# Designing an antibody against lentiviral Rev

The target is Rev, a lentiviral protein that helps export viral RNA from the nucleus. The site spans two helical stretches and nearby loops, mixing nonpolar and aromatic side chains with charged ones, many of them basic.

Target sequence: MPLGPEERRLLRLIAFLYRSNPYPSVEGTARQRRRARRRWKNRQKQIYALAERIWGTRQEDQLVQAIDQLVLDTQHLVTQQLPDPPSQA

The binder is an antibody Fv with a heavy chain (HC) and a light chain (LC).

Starting design: VH: EVQLVESGGGLVQPGGSLRLSCAASGFDFEFSMMHWVRQATGKGLEWVSGILPKFLKLYPDSVKGRFTISRENAKNSLYLQMNSLRAGDTAVYYCARGDLRNPDSLFDMDVWGQGTTVTVSS VL: DIQMTQSPSTLSASVGDRVTITCRASQSIGDNLAWYQQKPGKAPKLLIYKANRLQSGVPSRFSGSGSGTEFTLTISSLQPDDFATYYCKQNIIYWTFGQGTKVEIK

Backbone model:
């Protein structure tokens, strides 16, 4: 299947979501760096899981189109749906 | 040190099949986009497949239905299954990484292997 | 599909010359363009991403400019290590490369 409009939208969404989860700096103690990398990985997995859900629902005609409209406004929804790691630093 | 090493190239007859492998090391393979890019002798570069960490596999029309990209994250390995091979598939095949840690270049290929040669000859 | 056309196909230059290579997209790609360098028998190397951002470890004599449909790679003072073939690549619809520009001594 060639790269179509739906795949472009998904790739754009993935790029947008990954920009919201910057890779952590190398500053801090070894323990702080390990925690930050673990947080980053967990959020990456959640971003990819969200993209996978949206991709899976595109097989349903009308629902896929409605979800695509929500992608433009997902900055609010994605922020609320990404769990914060424990802030017990 | 980040490294990609391709293998599995060789000589094959038209209509045949071949499976390429790419062994990755020195980075979190699970958090990378991976690509195959080919180059015929004396010709330019042609993207032939891409894969995100889990499910999304991407192909141009020239290979769609004949080539299948896959990965085993636990083994840090990327694969390309090539079926129904044609003379026009003769090329050096590179595997390449898109680093998801840099979202401004995540669709660009910042690390490349040295290539494996596929020759399709009657 | 988005076609990427490079010019010139080959250029001859001397060490110290300012070299400019152009790349044109068949439709607007914003800043979604990268430049790669390839030497004979070697894999390509990423030089520039997002039209004008220098990849880590790439000398500052390389620069990129442009947006939309017209892009330029510039080498401010050509060095012996820079004799190679250069490719542009778009990453918005498929991943397509330009035909390449070979930079030769002379």
């Amino acid at each position: 299947m060639p790269l179509g409009p739906e795949e472009r939208r998904l790739l754009r969404l993935i790029a947008f979501l990954y920009r919201s989860n910057p890779y952590p700096s190398v500053e801090g103690t070894a323990r702080q760096r390990r925690r930050a990398r673990r947080r980053w990985k967990n959020r990456q997995k959640q971003i990819y899981a969200l993209a996978e859900r949206i991709w899976g629902t595109r097989q349903e005609d009308q629902l896929v189109q409605a979800i695509d409209q929500l992608v433009l406004d997902t900055q609010h929804l994605v922020t609320q749906q990404l769990p914060d790691p424990p802030s017990q630093a | 040190e980040v490294q990609l090493v391709e293998s599995g190239g060789g000589l094959v007859q038209p209509g045949g099949s071949l499976r390429l492998s790419c062994a990755a090391s020195g980075f979190d393979f699970e958090f990378s986009m991976m690509h195959w890019v080919r180059q015929a002798t004396g010709k330019g570069l042609e993207w032939v497949s891409g894969i995100l960490p889990k499910f999304l596999k991407l192909y141009p029309d020239s290979v769609k239905g004949r080539f299948t990209i896959s990965r085993e994250n636990a083994k840090n390995s990327l694969y390309l299954q090539m079926n129904s091979l044609r003379a026009g598939d003769t090329a050096v095949y590179y595997c390449a990484r898109g680093d998801l840690r840099n979202p401004d270049s995540l669709f660009d290929m910042d690390v490349w292997g040295q290539g494996t040669t596929v020759t399709v000859s009657s | 599909d988005i076609q990427m056309t490079q010019s010139p196909s080959t250029l001859s230059a001397s060490v110290g010359d300012r070299v400019t290579i152009t790349c044109r997209a068949s439709q607007s790609i914003g800043d979604n363009l990268a430049w790669y360098q390839q030497k004979p028998g070697k894999a390509p190397k990423l030089l520039i991403y997002k039209a004008n951002r220098l990849q880590s470890g790439v000398p500052s004599r390389f620069s990129g400019s442009g947006s939309g449909t017209e892009f330029t790679l510039t080498i401010s003072s050509l060095q012996p290590d820079d004799f190679a073939t250069y490719y542009c690549k778009q990453n918005i619809i498929y991943w397509t490369f330009g035909q390449g520009t070979k930079v030769e001594i002379k």

Numbering runs sequentially along each chain. Antibody residues carry HC or LC, and residues without a prefix belong to Rev. Every structure and outcome here is a computer prediction, not a laboratory measurement. Each design is compared with the parent, the best design up to that point.

## HC L52F + P103N

What happens with a larger side chain in CDR-H2 and a polar one in CDR-H3?

Result: The pair is predicted to be neutral, and the parent stays. HC Leu52 only grazes Leu11 and Ile14, whereas its replacement rests on Tyr18. HC Pro103 lies against Tyr18 and Arg19, while HC Asn103 meets Arg19 and Pro22 and hydrogen-bonds to the Arg19 backbone. The contacts change without net benefit.

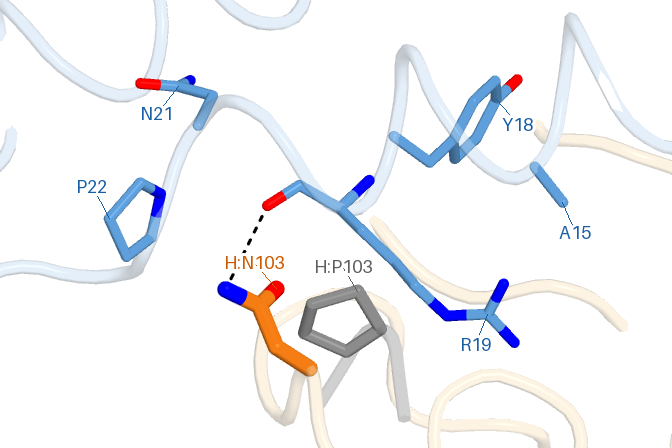
HC P103N near Rev Tyr18, Arg19 and Pro22, with the old side chain gray, the new one orange and target residues blue. Throughout, dashed lines are the polar contacts of just the one model drawn; the discussion ignores those that don't recur across predictions.

## HC P103F + L106H

How do two aromatic rings fare in CDR-H3?

Result: Predicted affinity decreases, so the parent remains. HC Pro103 and HC Leu106 normally cover Ala15, Tyr18 and Arg19, but this design cannot be placed reliably on Rev. Crowding or the polarity of histidine might be responsible.

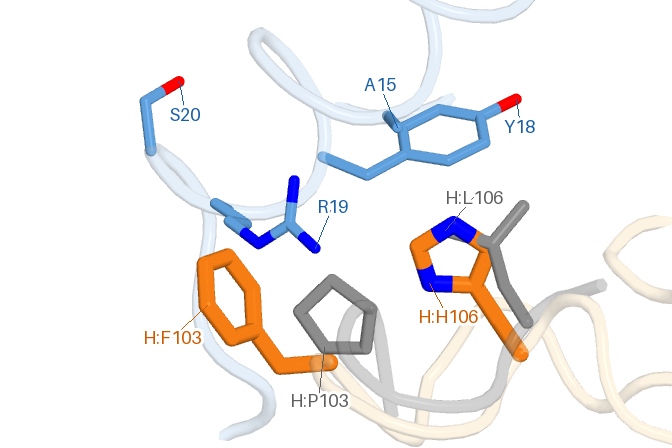
HC P103F + L106H laid onto the parent's pose, beside Rev Ala15, Tyr18 and Arg19.

## LC Y94D

What does trading a ring for a short acid do in CDR-L3?

Result: The design scores level with the parent and is not adopted. LC Tyr94 touches Leu3 and hydrogen-bonds to its backbone. LC Asp94 keeps that bond and leans on Pro2 instead, suggesting that Rev's N-terminus does not need an aromatic partner here.

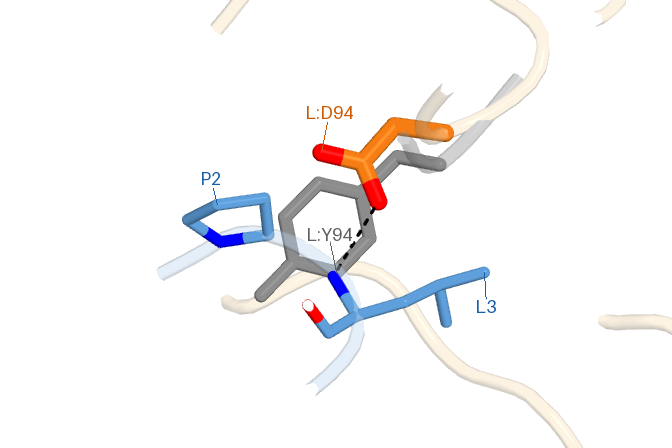
LC Y94D beside Rev Pro2 and Leu3.

## HC F31V + D104E, LC K50R + Y94L

What follows when two rings become aliphatic and two charged residues keep their sign?

Result: Predicted affinity decreases sharply, and the parent stays. No dependable binding pose emerges. In the parent, HC Phe31 of CDR-H1 spreads over Trp40, Lys41, Gln44 and Lys45, a surface that valine is probably too small to cover. HC Asp104 forms a salt bridge with Arg19, and LC Lys50 sits near that same positive charge, a likely repulsion that arginine would not relieve. Leucine also lacks the hydroxyl of LC Tyr94. These effects cannot be separated.

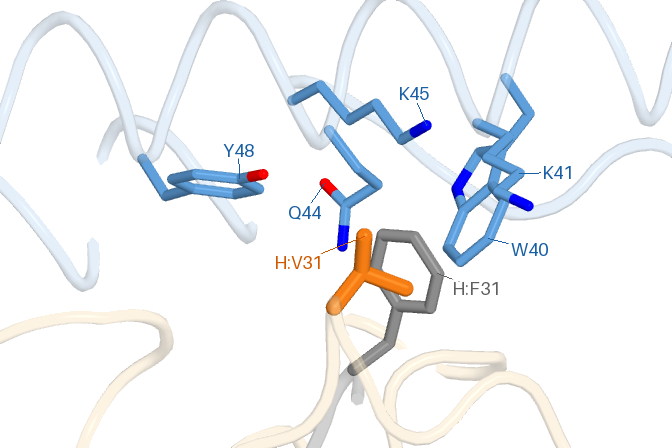
HC F31V with Rev Trp40, Lys41, Gln44, Lys45 and Tyr48.

## HC F107Y, LC I93N

How does Rev respond to added polar groups in CDR-H3 and CDR-L3?

Result: The design scores above the parent and replaces it. HC Tyr107 keeps phenylalanine's contact with Leu11 and Ala15 and adds a hydrogen bond to the Leu11 backbone. LC Asn93 gives up isoleucine's contact with Arg8 and bonds to the Leu3 backbone. Either bond could help, as could new hydrogen bonds from CDR-H1 to Tyr23 and Tyr48.

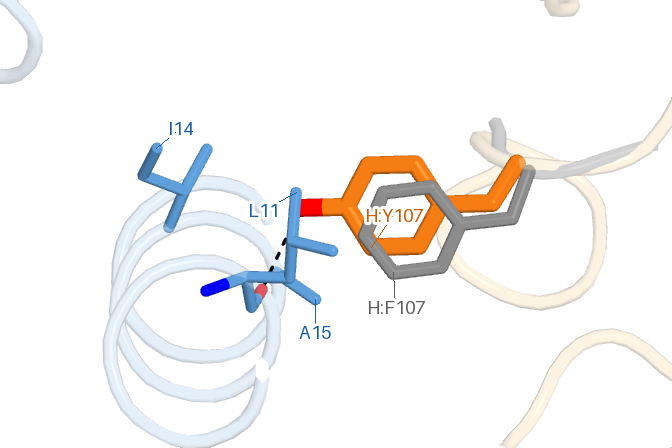
HC F107Y beside Rev Leu11, Ile14 and Ala15.

## HC L56H + L106E

What if two interface leucines turn polar?

Result: The pair is predicted to be strongly deleterious and is discarded. HC Leu56 of CDR-H2 normally sits against Leu10, Leu11 and Trp55, and HC Leu106 against Ala15 and Tyr18. The new design's placement is uncertain. Burying polar groups on such nonpolar surfaces would plausibly cost hydration with little in return.

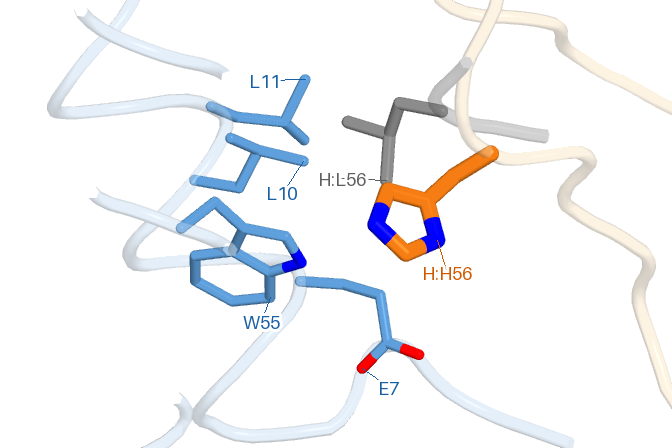
HC L56H among Rev Glu7, Leu10, Leu11 and Trp55.

## HC K54S + R101K, LC I92E + Y94G

What comes of shrinking side chains and adding an acid around the rim?

Result: Predicted affinity increases, and all four substitutions carry forward. HC Ser54 brushes Tyr48 and Glu52, where lysine had no stable contact, and HC Lys101 rests on Tyr23 as arginine did. LC Glu92, like isoleucine, only skims Arg8. LC Gly94 gives up most of tyrosine's contact with Met1, Pro2 and Leu3, while LC Asn93 settles against Arg8.

These contacts do not readily explain the gain. A less positive antibody may suit the basic target, but no substitution is tested alone.

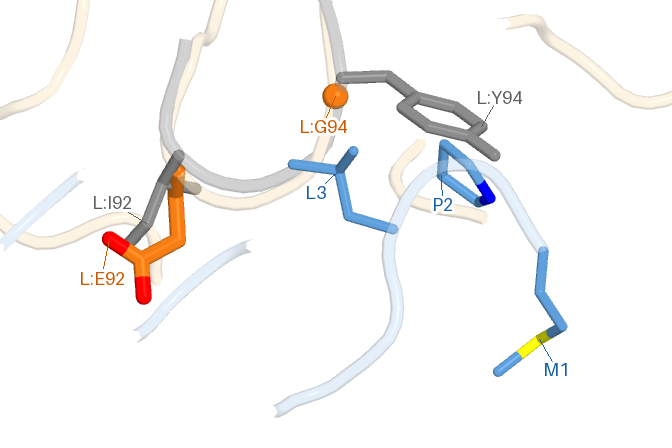
LC Y94G and LC I92E near Rev Met1, Pro2 and Leu3.

## HC P53F

What happens when the CDR-H2 proline becomes phenylalanine?

Result: The substitution is predicted to be beneficial and joins the parent. HC Pro53 reaches only Tyr48, whereas HC Phe53 contacts Ile14, Tyr18, Tyr48 and Ala51. The ring appears to fill a hydrophobic pocket between the helices, bridging both. Elsewhere, HC Asp28 gains a salt bridge with Arg37. As the only substitution, P53F can take the credit.

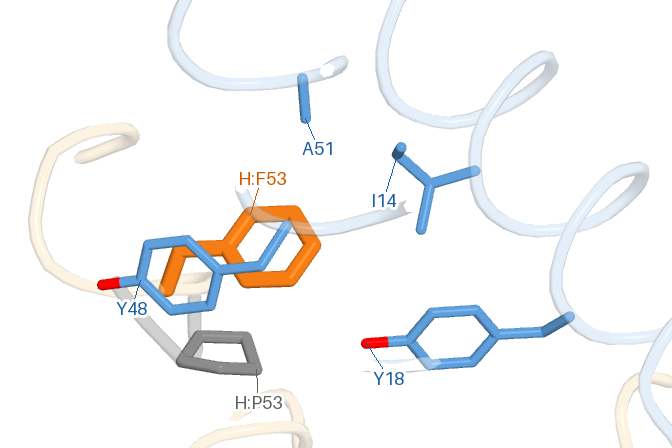
HC P53F among Rev Ile14, Tyr18, Tyr48 and Ala51.

## HC F55Q

What does glutamine do in place of a nearby CDR-H2 phenylalanine?

Result: The design scores below the parent and is dropped. HC Phe55 lies across Tyr48, Ala51, Glu52 and Trp55. HC Gln55 retains only a hydrogen bond from its backbone to Trp55, and HC Ser54 loses a bond to Tyr48. This surface seems to favor broad nonpolar cover over a flexible amide.

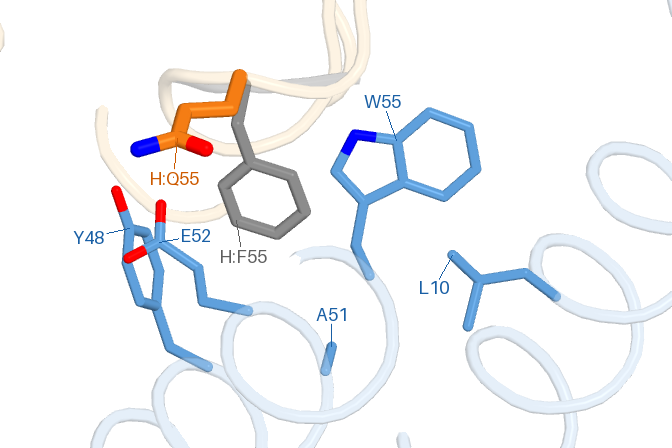
HC F55Q with Rev Tyr48, Ala51, Glu52 and Trp55.

## HC Y107F

What is the effect of removing the HC Tyr107 hydroxyl?

Result: Predicted affinity is about unchanged, and the parent keeps tyrosine. HC Phe107 loses the bond to the Leu11 backbone but still covers Leu11 and Ala15. The hydroxyl therefore seems dispensable in this background, a caution against crediting it for the earlier gain.

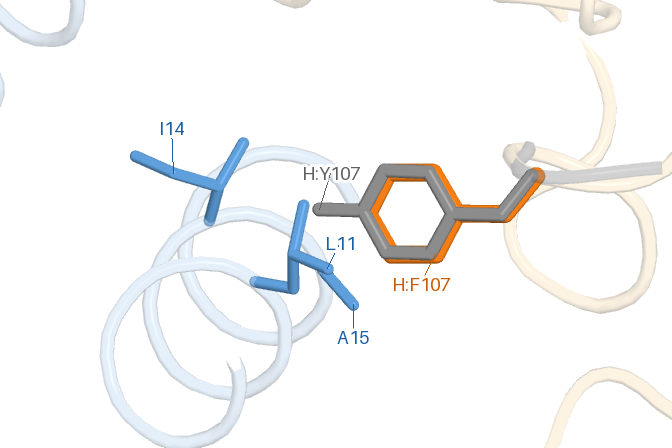
HC Y107F beside Rev Leu11, Ile14 and Ala15.

## LC N93D

What does a negative charge do beside Arg8?

Result: The substitution is predicted to be neutral, so asparagine stays. LC Asp93 turns a simple contact with Arg8 into a salt bridge, while HC Asp28 loses its bridge to Arg37. The two may offset each other, and exposed ion pairs often add little because water competes for both partners.

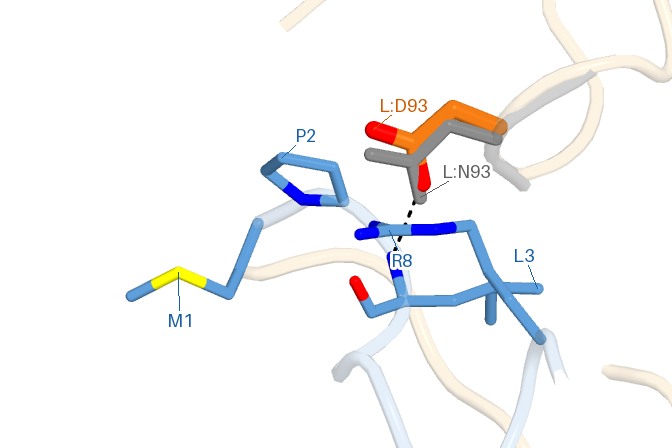
LC N93D with Rev Arg8 and Met1, Pro2 and Leu3.

## HC D28G + F31M + F53P + L100V

How do smaller or more flexible residues fare across the HC loops?

Result: The design scores far below the parent and is set aside. HC Gly28 loses aspartate's salt bridges with Arg37 and Lys41. HC Met31 keeps Trp40, Lys41 and Gln44 but lets go of Tyr18, Lys45 and Tyr48. HC Pro53 retreats to Tyr48 alone, and HC Val100 exchanges leucine's contact with Tyr18 for a backbone bond to Gln44. Undoing P53F probably contributes, though the other losses may too.

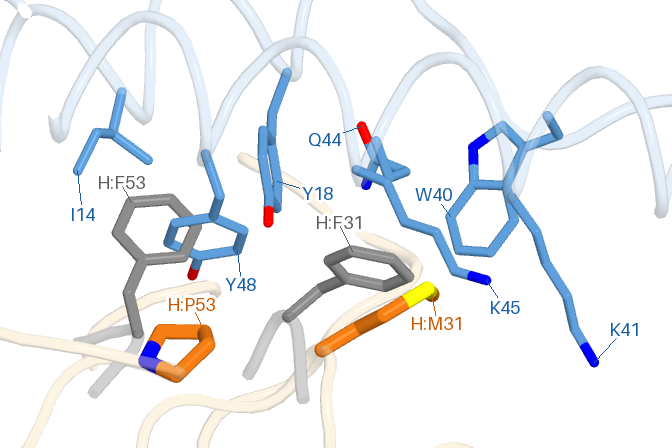
HC F31M and HC F53P with Rev Ile14, Tyr18, Trp40, Lys41 and Tyr48.

## HC F31L + L52W + F53Y + L100K

What happens when the aromatic residues are rearranged and CDR-H3 gains a lysine?

Result: Predicted affinity decreases, leaving the parent in place. HC Trp52 extends beyond leucine's contact with Ile14 to occupy the pocket, hydrogen-bonding to Tyr18, while HC Tyr53 is left with Tyr48. The rings seem to compete for one space. HC Leu31 keeps its backbone bond to Tyr18 but otherwise touches only Lys41, and HC Lys100 shifts from Tyr18 to Trp40. Refilling the pocket does not appear to offset these changes.

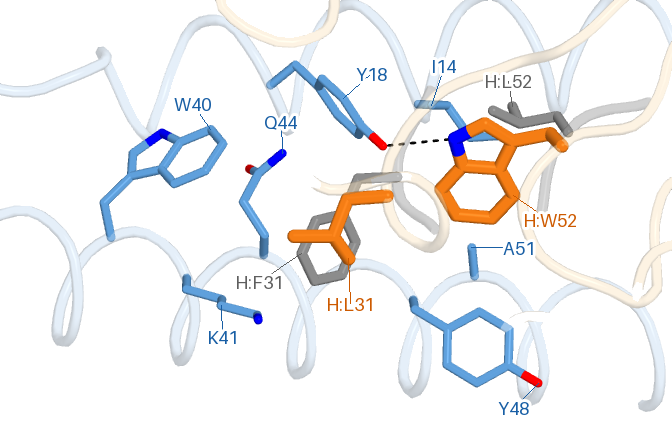
HC F31L and HC L52W with Rev Ile14, Tyr18, Lys41, Tyr48 and Ala51.

## HC F53W + Y59L + P103I + Y107N

What follows from a larger pocket ring, two tyrosine replacements and a branched residue in CDR-H3?

Result: The combination is predicted to be highly deleterious and is not kept. HC Trp53 holds phenylalanine's contacts and adds a bond to Tyr18. HC Ile103 touches Tyr18 as well as Arg19, and HC position 59 makes no lasting contact either way. HC Asn107, however, loses Leu11 and Ala15. That is the most visible suspect, although tryptophan could also strain the pocket.

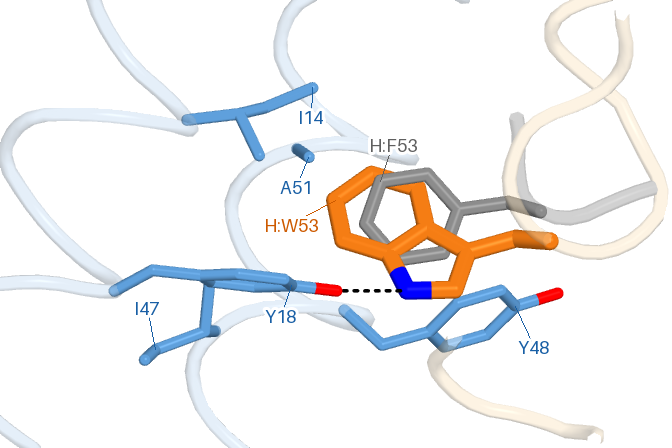
HC F53W among Rev Ile14, Tyr18, Tyr48 and Ala51.

## HC Y107M, LC G94I

How do aliphatic side chains fare at these two positions?

Result: The design scores below the parent, which stays. HC Met107 touches Leu11 but loses Ala15 and the backbone bond. LC Ile94 meets Pro2 and Leu3, where glycine hardly reached, while LC Trp95 loses Leu3. Since phenylalanine is tolerated at HC 107, the missing ring is a likelier cause than the missing bond, but LC G94I may share the blame.

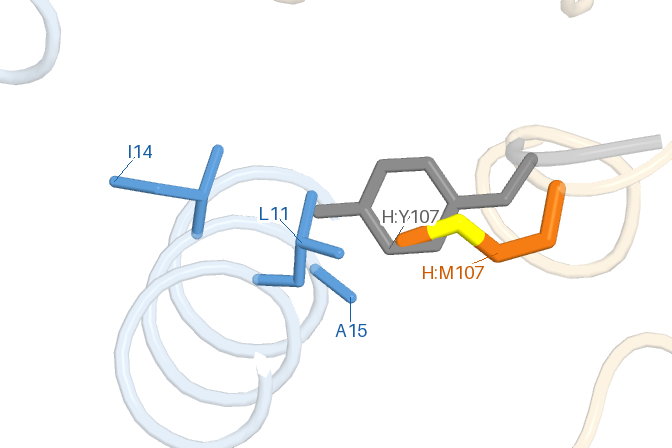
HC Y107M beside Rev Leu11, Ile14 and Ala15.

## HC L56V + L100F + L106W, LC E92G

What happens when three leucines are resized and an acid is removed?

Result: Predicted affinity decreases steeply, and the parent is retained. HC Val56 loses Glu7, Leu11 and Trp55, just grazing Leu10. HC Phe100 moves from Tyr18 to Tyr23 and Trp40, while HC Trp106 adds bulk against the same Ala15 and Tyr18. LC Gly92 loses a faint contact with Arg8, and HC Asp28 parts from Arg37 and Trp40. The leucines may simply fit better, though none is tested alone.

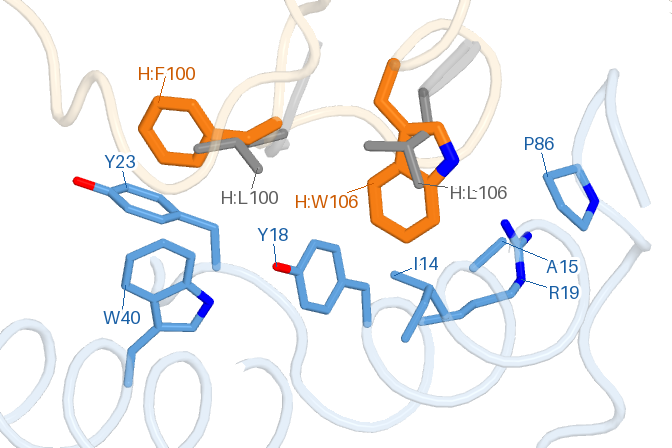
HC L106W and HC L100F with Rev Ala15, Tyr18, Tyr23 and Trp40.

## What Rev wants from a binder

The best design carries HC P53F + K54S + R101K + F107Y and LC I92E + I93N + Y94G. It scores far above the starting design, with a confidently predicted interface.

Final design: VH: EVQLVESGGGLVQPGGSLRLSCAASGFDFEFSMMHWVRQATGKGLEWVSGILFSFLKLYPDSVKGRFTISRENAKNSLYLQMNSLRAGDTAVYYCARGDLKNPDSLYDMDVWGQGTTVTVSS VL: DIQMTQSPSTLSASVGDRVTITCRASQSIGDNLAWYQQKPGKAPKLLIYKANRLQSGVPSRFSGSGSGTEFTLTISSLQPDDFATYYCKQNENGWTFGQGTKVEIK

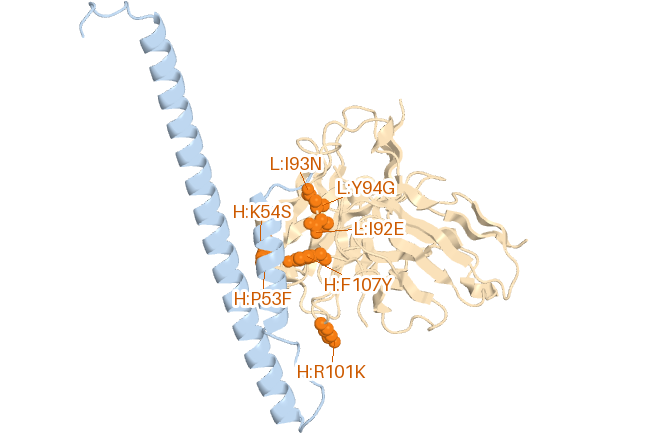
The final complex, with Rev pale blue, the antibody pale orange and side chains that differ from the start as orange spheres.

The predictions favor hydrophobic cover across both helices. The clearest evidence supports HC Phe53 in the pocket formed by Ile14, Tyr18, Tyr48 and Ala51, and HC Phe55 against Trp55 and its neighbors. Combined substitutions also suggest keeping HC Phe31 near Trp40, tyrosine or phenylalanine at HC 107 over Leu11 and Ala15, and leucines at HC 56, 100 and 106.

Around this core, HC Asp28 pairs with Arg37 and Lys41, and HC Asp104 with Arg19, though neither is tested alone. CDR-L3 tolerates small or acidic residues near Rev's N-terminus, but an extra salt bridge there brings no predicted gain. The predictions argue against making the core polar, shrinking its rings, or crowding several large side chains into the same space.